The target is a dehydrogenase from Triatominae.

Target sequence: MERWIGKVALVTGASSGIGRAIAFSLAEHGMIVLAVARRESKLKELEDSAKGLKGEIHIKVADVTKEEDVIATVQFADKQLGGLHVLVNNAGTSYCTKVLDCNLEHWRTMFDLNVFGLGMCTREAVACMKRSNIDDGHIINIS

Starting minibinder: SEEEELEKILEKAVAKVILKLLEKEPESNSKFLRGIWIFPFIKDGKTIIIIAKTIIISKGKTKIRTDIYKTKDGNDPELVGTVV

In silico complex, binder last:
Amino acid sequence: MERWIGKVALVTGASSGIGRAIAFSLAEHGMIVLAVARRESKLKELEDSAKGLKGEIHIKVADVTKEEDVIATVQFADKQLGGLHVLVNNAGTSYCTKVLDCNLEHWRTMFDLNVFGLGMCTREAVACMKRSNIDDGHIINIS
Amino acid sequence: SEEEELEKILEKAVAKVILKLLEKEPESNSKFLRGIWIFPFIKDGKTIIIIAKTIIISKGKTKIRTDIYKTKDGNDPELVGTVV
Repeated sequence: MERWIGKVALVTGASSGIGRAIAFSLAEHGMIVLAVARRESKLKELEDSAKGLKGEIHIKVADVTKEEDVIATVQFADKQLGGLHVLVNNAGTSYCTKVLDCNLEHWRTMFDLNVFGLGMCTREAVACMKRSNIDDGHIINIS
Repeated sequence: SEEEELEKILEKAVAKVILKLLEKEPESNSKFLRGIWIFPFIKDGKTIIIIAKTIIISKGKTKIRTDIYKTKDGNDPELVGTVV
């Protein structure tokens, strides 16, 4: 992990579960993590738990289904944290295990987050990496 | 519960897999973006992670190769398939 020390990772859905574990682990090993989720209180718990780690956790309340939030989030990483090397797309939801059990609203919610949110975060992150001439960019998708 | 305990094991295993993937990346003169898909799940009381690692374009040339790995509890990923 030595070459990743001080490199910036954006983790979506970072307030609980797998996303929180990823954010904490990356910061523990020296990365600067931008942790984003919709729930501020859970993000603050994560930020507090990360004090004294080798790396850092910065929190931002964002809804990745909102294009303006995605743009602002990546711009924050670029301008305030010095760039972006790793994107972890972890924000997601699942309502139904079978097609026959889903209604249209459930499908729309899943697609907005799992497809459109992931797509917008990836688009903005890759654009940011290209502007910074980063040659070892990583897009990690948790599905 | 046992379900909650397995989910916490899975969370740690996914984080461990990500660290291993980042650690094994060589210092490289190669210029490319890496796309990695991680499919974590619990089956029959075991934590399983499927990893699809795709080589993404270096310097204006599209090159697509997908290596598929399987690991239990984030340990010693085993290559189980390749798609070109």

Every structure and every effect on binding here is computed, not measured.

## Position 40

Q: After P to Y at position 40, does the binder attach better?

A: No, it is predicted to attach less well, so the starting design remains the best design so far. Proline on the binder's first strand rests against target I18 and I142. Tyrosine keeps both and adds target S143, but may be too bulky here.

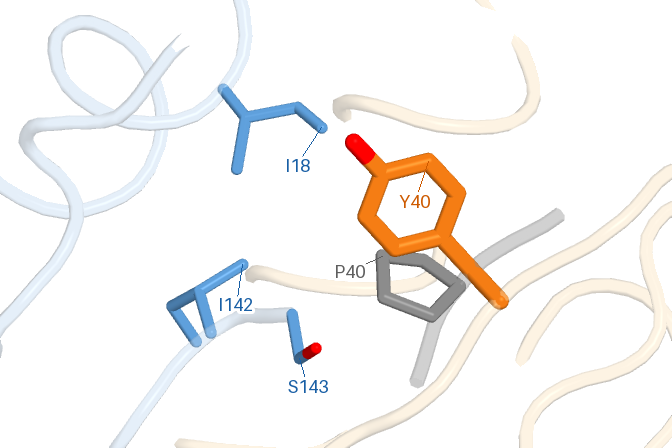
P to Y at position 40 beside target I18, I142 and S143, with the old side chain gray, the new one orange and target residues blue. These views use one predicted model apiece and draw its polar contacts as dashes; only those that persist from model to model count as bonds in the text.

## Position 30

Q: With S to G at position 30, does binding go down?

A: No, predicted binding stays level. Either loop residue only grazes target D135, so the serine side chain probably contributes little. Only swaps that improve on the best design so far are carried forward.

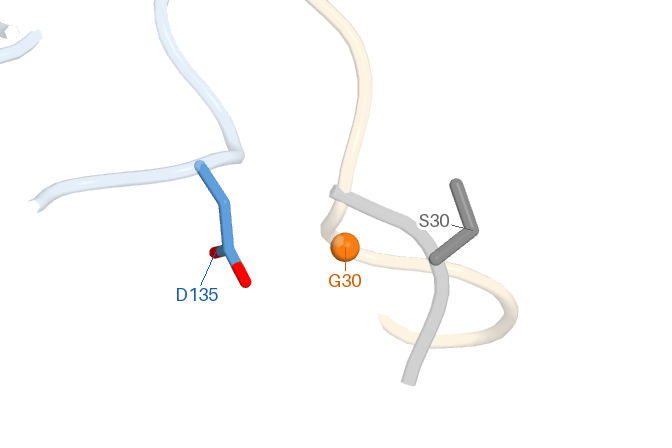
S to G at position 30, near target D135.

## Position 32

Q: If the binder carries F to S at position 32, does binding get stronger?

A: No, it is expected to stay about the same. This strand residue keeps its backbone hydrogen bond with target D135. Serine adds a bond to that residue's backbone, perhaps offsetting the loss of the ring.

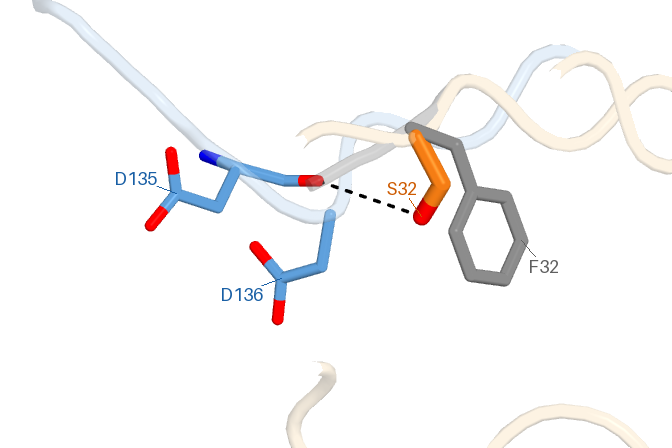
F to S at position 32, near target D135 and D136.

## Position 36

Q: Does I to V at position 36 make the binder stick better?

A: No, modelled binding stays roughly where it was. The shorter valine loses contact with target I140, but the backbone hydrogen bonds to target I139 and N141 survive and may matter more.

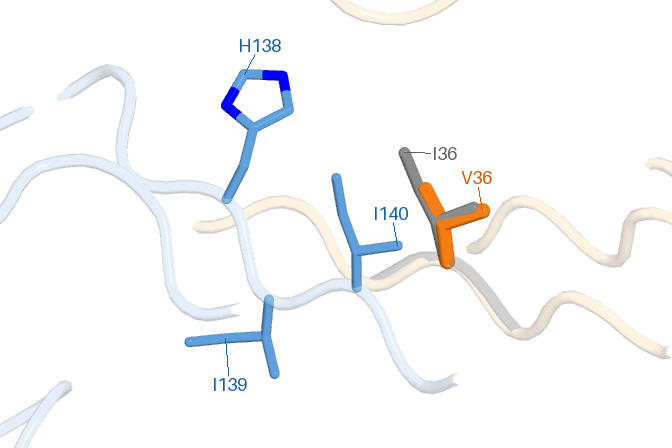
I to V at position 36, beside target H138, I139 and I140.

## Positions 11 and 15

Q: Does the binder attach better after E to P at position 11 and A to Q at position 15?

A: No, predicted attachment is worse. Position 11 still meets target G17 and I18, while glutamine keeps target A21 and adds S25. Binder P40 loses target I18. Proline lacks the backbone NH that helices rely on, a plausible cost, though the swaps are not tested separately.

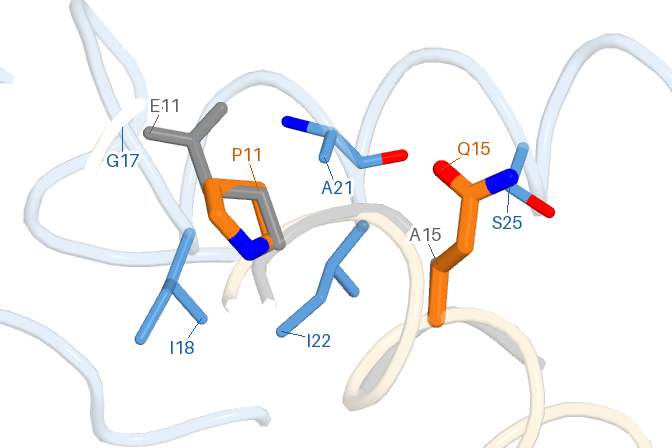
E to P at position 11 and A to Q at position 15, with target G17, I18, A21 and S25.

## Position 18

Q: Does binding fall with I to Y at position 18?

A: Yes, predicted binding falls steeply. The binder's isoleucine sits on its first helix, against target I22 and I140. Tyrosine also reaches target L26 and V88, but probably forces a large ring and a polar hydroxyl into a greasy site. More contact need not mean a better fit.

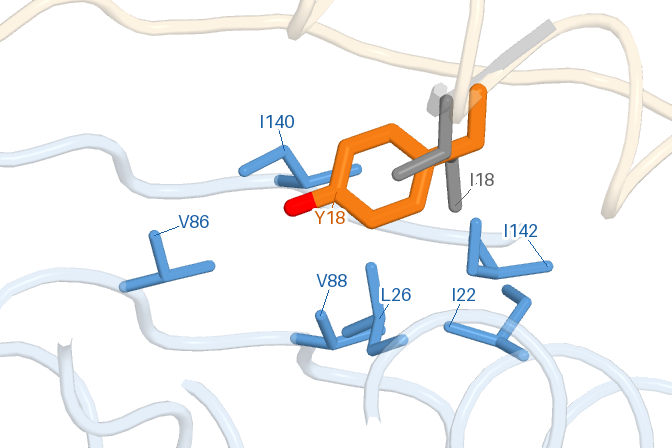
I to Y at position 18, among target I22, L26, V88 and I140.

## Positions 19 and 22

Q: Would L to S at position 19 with L to Y at position 22 strengthen binding?

A: No, it is predicted to weaken. Serine trades packing against target M1 and H29 for a hydrogen bond to target S25. Tyrosine stays against target M1, W4 and H138, adding I140 and a hydrogen bond to H138, but loses the backbone bond to W4. The new polar contacts may not repay the lost leucine packing.

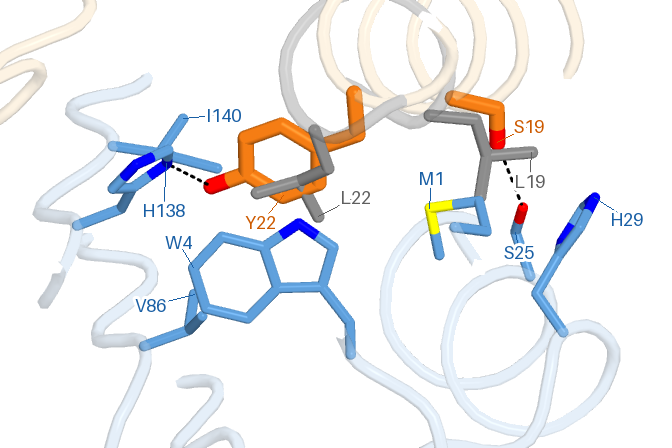
L to S at position 19 and L to Y at position 22, with target M1, W4, S25, H29 and H138.

## Position 39

Q: Does F to T at position 39 improve the binder's grip?

A: No, the computed grip hardly changes. Phenylalanine leans on target S143, whereas threonine hydrogen-bonds to it, apparently an even trade.

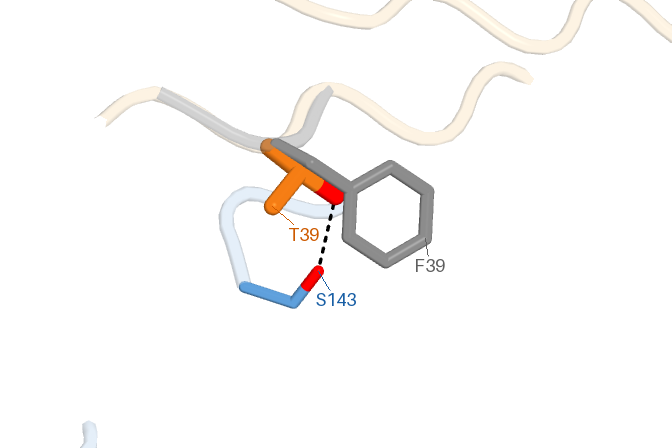
F to T at position 39, beside target S143.

## Positions 11 and 25

Q: After E to D at position 11 and E to A at position 25, does the binder attach better?

A: Yes, it is predicted to attach far better, and both swaps enter the best design so far. Aspartate keeps target G17 and I18 and adds a hydrogen bond to the I18 backbone. Its shorter reach may suit the exposed NH groups where that target helix begins. Alanine keeps the backbone bond to target R3 but loses contact with target H138. Neither swap can take the credit alone.

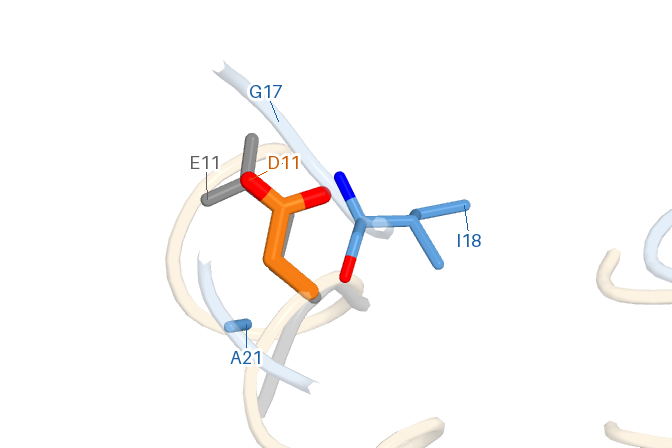
E to D at position 11, beside target G17, I18 and A21.

## Positions 38 and 39

Q: Does binding drop with I to T at position 38 and F to Q at position 39?

A: Yes, predicted binding drops. Threonine preserves the backbone bonds to target N141 and S143 and the contact with I142, while glutamine only brushes S143, where phenylalanine packed. Making both residues polar may weaken the strand's nonpolar packing.

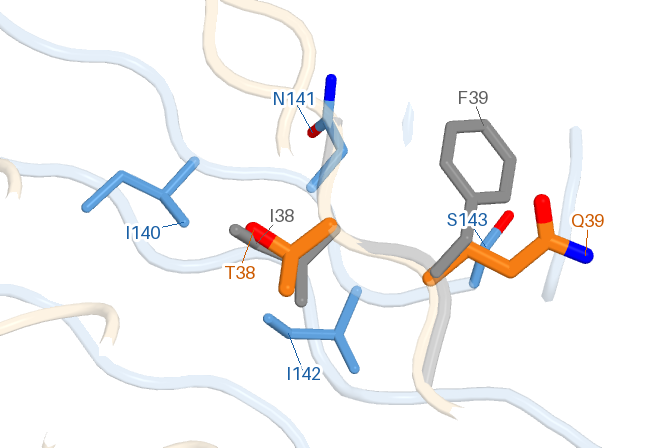
I to T at position 38 and F to Q at position 39, along target I140 to S143.

## Position 32

Q: If the binder carries F to N at position 32, does binding strengthen?

A: No, it is expected to weaken greatly. Both residues merely skim target D135 and G137, and asparagine loses a faint contact with D136. Elsewhere, binder E23 loses target M1 and binder P26 loses its bond to target R3. These shifts do not clearly explain so large a drop.

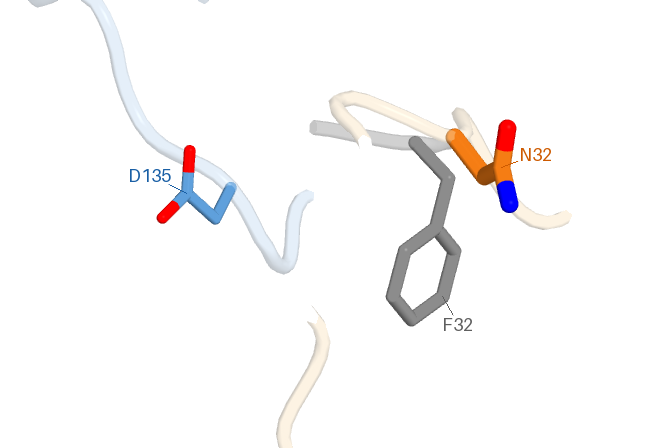
F to N at position 32, near target D135.

## Positions 25 and 32

Q: Do A to T at position 25 and F to L at position 32 make the binder stick better?

A: No, modelled binding stays roughly level. The binder's loop loses its backbone bonds to target R3. In possible compensation, leucine forms backbone bonds with target D136 and G137, and binder R34 gains a salt bridge to target D136.

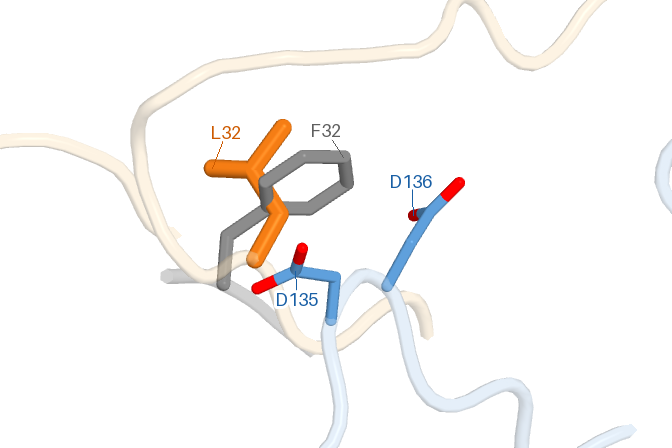
F to L at position 32, near target D135 and D136.

## Position 14

Q: Is attachment better after V to A at position 14?

A: No, predicted attachment is far worse. Both helix residues touch target I18, so the contacts alone do not explain it. Removing two methyl groups may leave a hydrophobic space underfilled.

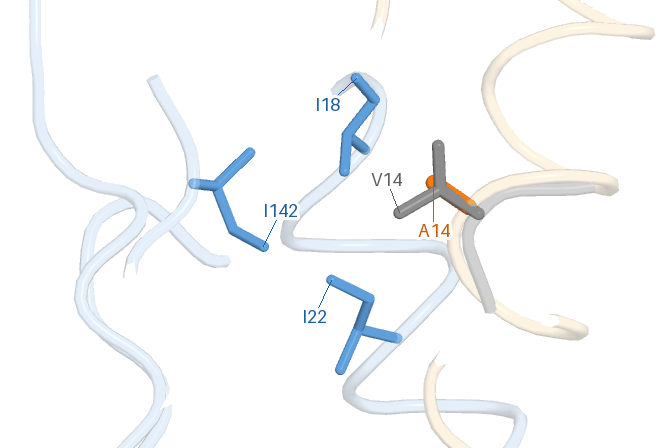
V to A at position 14, among target I18, I22 and I142.

## Positions 25 and 33

Q: Does binding go down with A to E at position 25 and L to T at position 33?

A: No, predicted binding holds steady. Glutamate makes no lasting target contact, but binder L22 and K24 take over the backbone bonding to target R3. Threonine, a residue well suited to strands, keeps target G137 and I139 and adds H138.

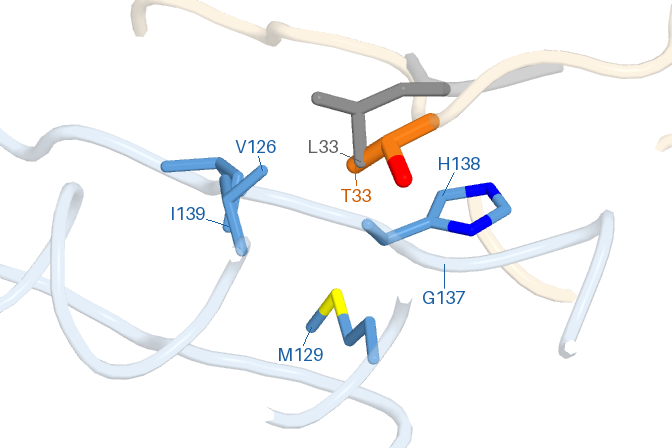
L to T at position 33, near target G137, H138 and I139.

## Positions 33 and 38

Q: Would L to Y at position 33 with I to Q at position 38 give stronger binding?

A: No, computed binding is much weaker. Tyrosine leaves target G137 and I139 for H138. Glutamine loses the backbone bonds to target N141 and S143 and the packing against I142. Binder R34 also loses its bond to target G137, suggesting that the paired strands loosen at both ends.

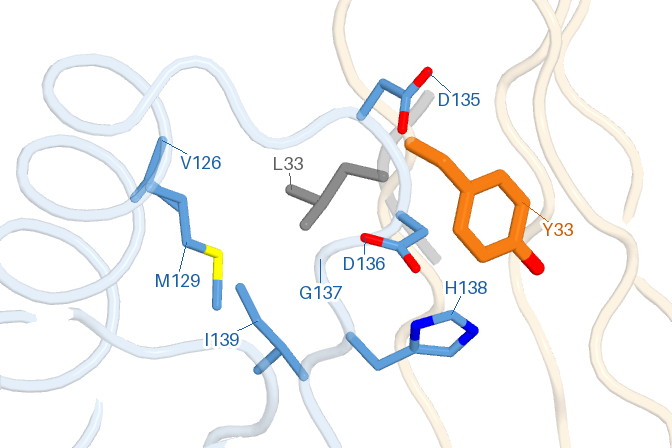
L to Y at position 33, with target V126, M129 and D135 to I139.

## Positions 11 and 32

Q: Do D to E at position 11 and F to V at position 32 help the binder stick?

A: No, they make predicted binding worse. Valine gains a backbone bond with target D135, but glutamate loses the hydrogen bond to target I18. That fits a preference for the shorter acid, although valine could share the blame.

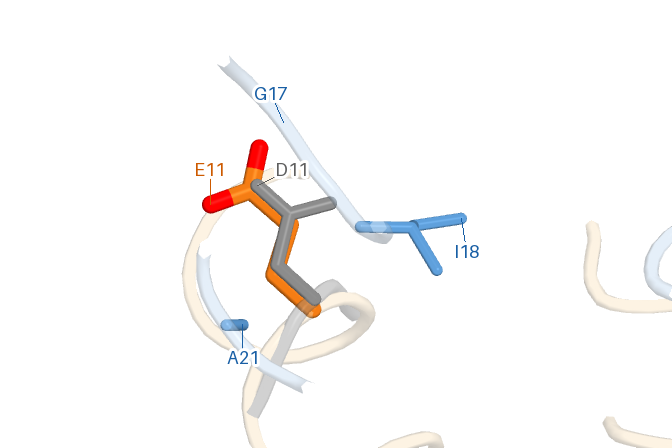
D to E at position 11, beside target G17, I18 and A21.

## Position 32

Q: After F to Y at position 32, does the binder attach better?

A: Yes, it is predicted to attach better, and the swap is kept. Where phenylalanine only skims the target, tyrosine forms a backbone bond with target D135 and lies against D136 and H138. Binder R34 also gains a hydrogen bond to target H138. A ring with a polar tip may suit this polar patch.

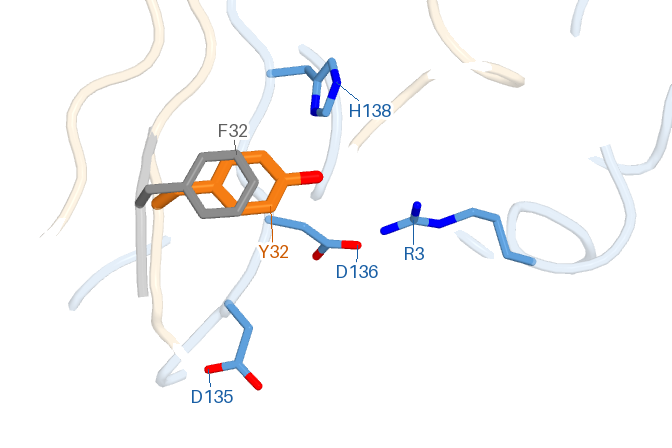
F to Y at position 32, with target R3, D135, D136 and H138.

## What the predictions favor

The best design overall carries E to D at position 11, E to A at position 25 and F to Y at position 32. It is predicted to bind far better than the start.

Its sequence: SEEEELEKILDKAVAKVILKLLEKAPESNSKYLRGIWIFPFIKDGKTIIIIAKTIIISKGKTKIRTDIYKTKDGNDPELVGTVV

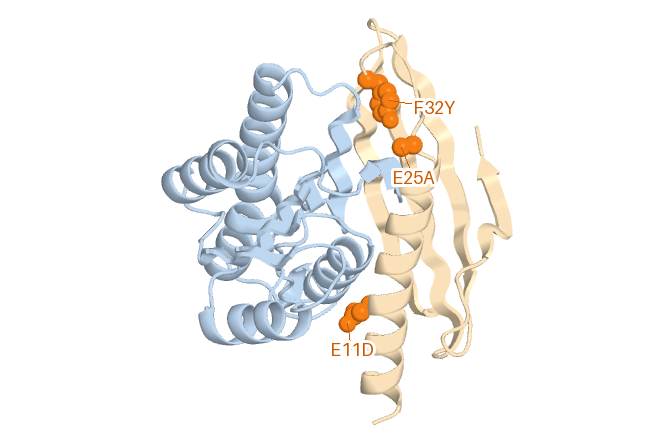
The final complex, with the target pale blue, the binder pale orange and side chains that differ from the start as orange spheres.

The predictions favor a helix that lays nonpolar side chains against the target: binder V14 and I18 on the patch formed by target I18, I22 and I140, and binder L19 and L22 near target M1 and W4. Aspartate at position 11, bonded to the backbone of target I18, is favored in combination with alanine at position 25.

They also favor a strand whose backbone, at binder positions 32, 34, 36 and 38, pairs with the target from D135 to S143. Tyrosine does best at position 32, and isoleucine is worth keeping at 38. Glycine at 30, valine at 36 and threonine at 39 are each tolerated.

The predictions argue against alanine at binder position 14, tyrosine at 18 or 40, and asparagine at 32. Paired swaps warn, less certainly, against proline at 11, replacing the leucines at 19 and 22, and polar residues at 38.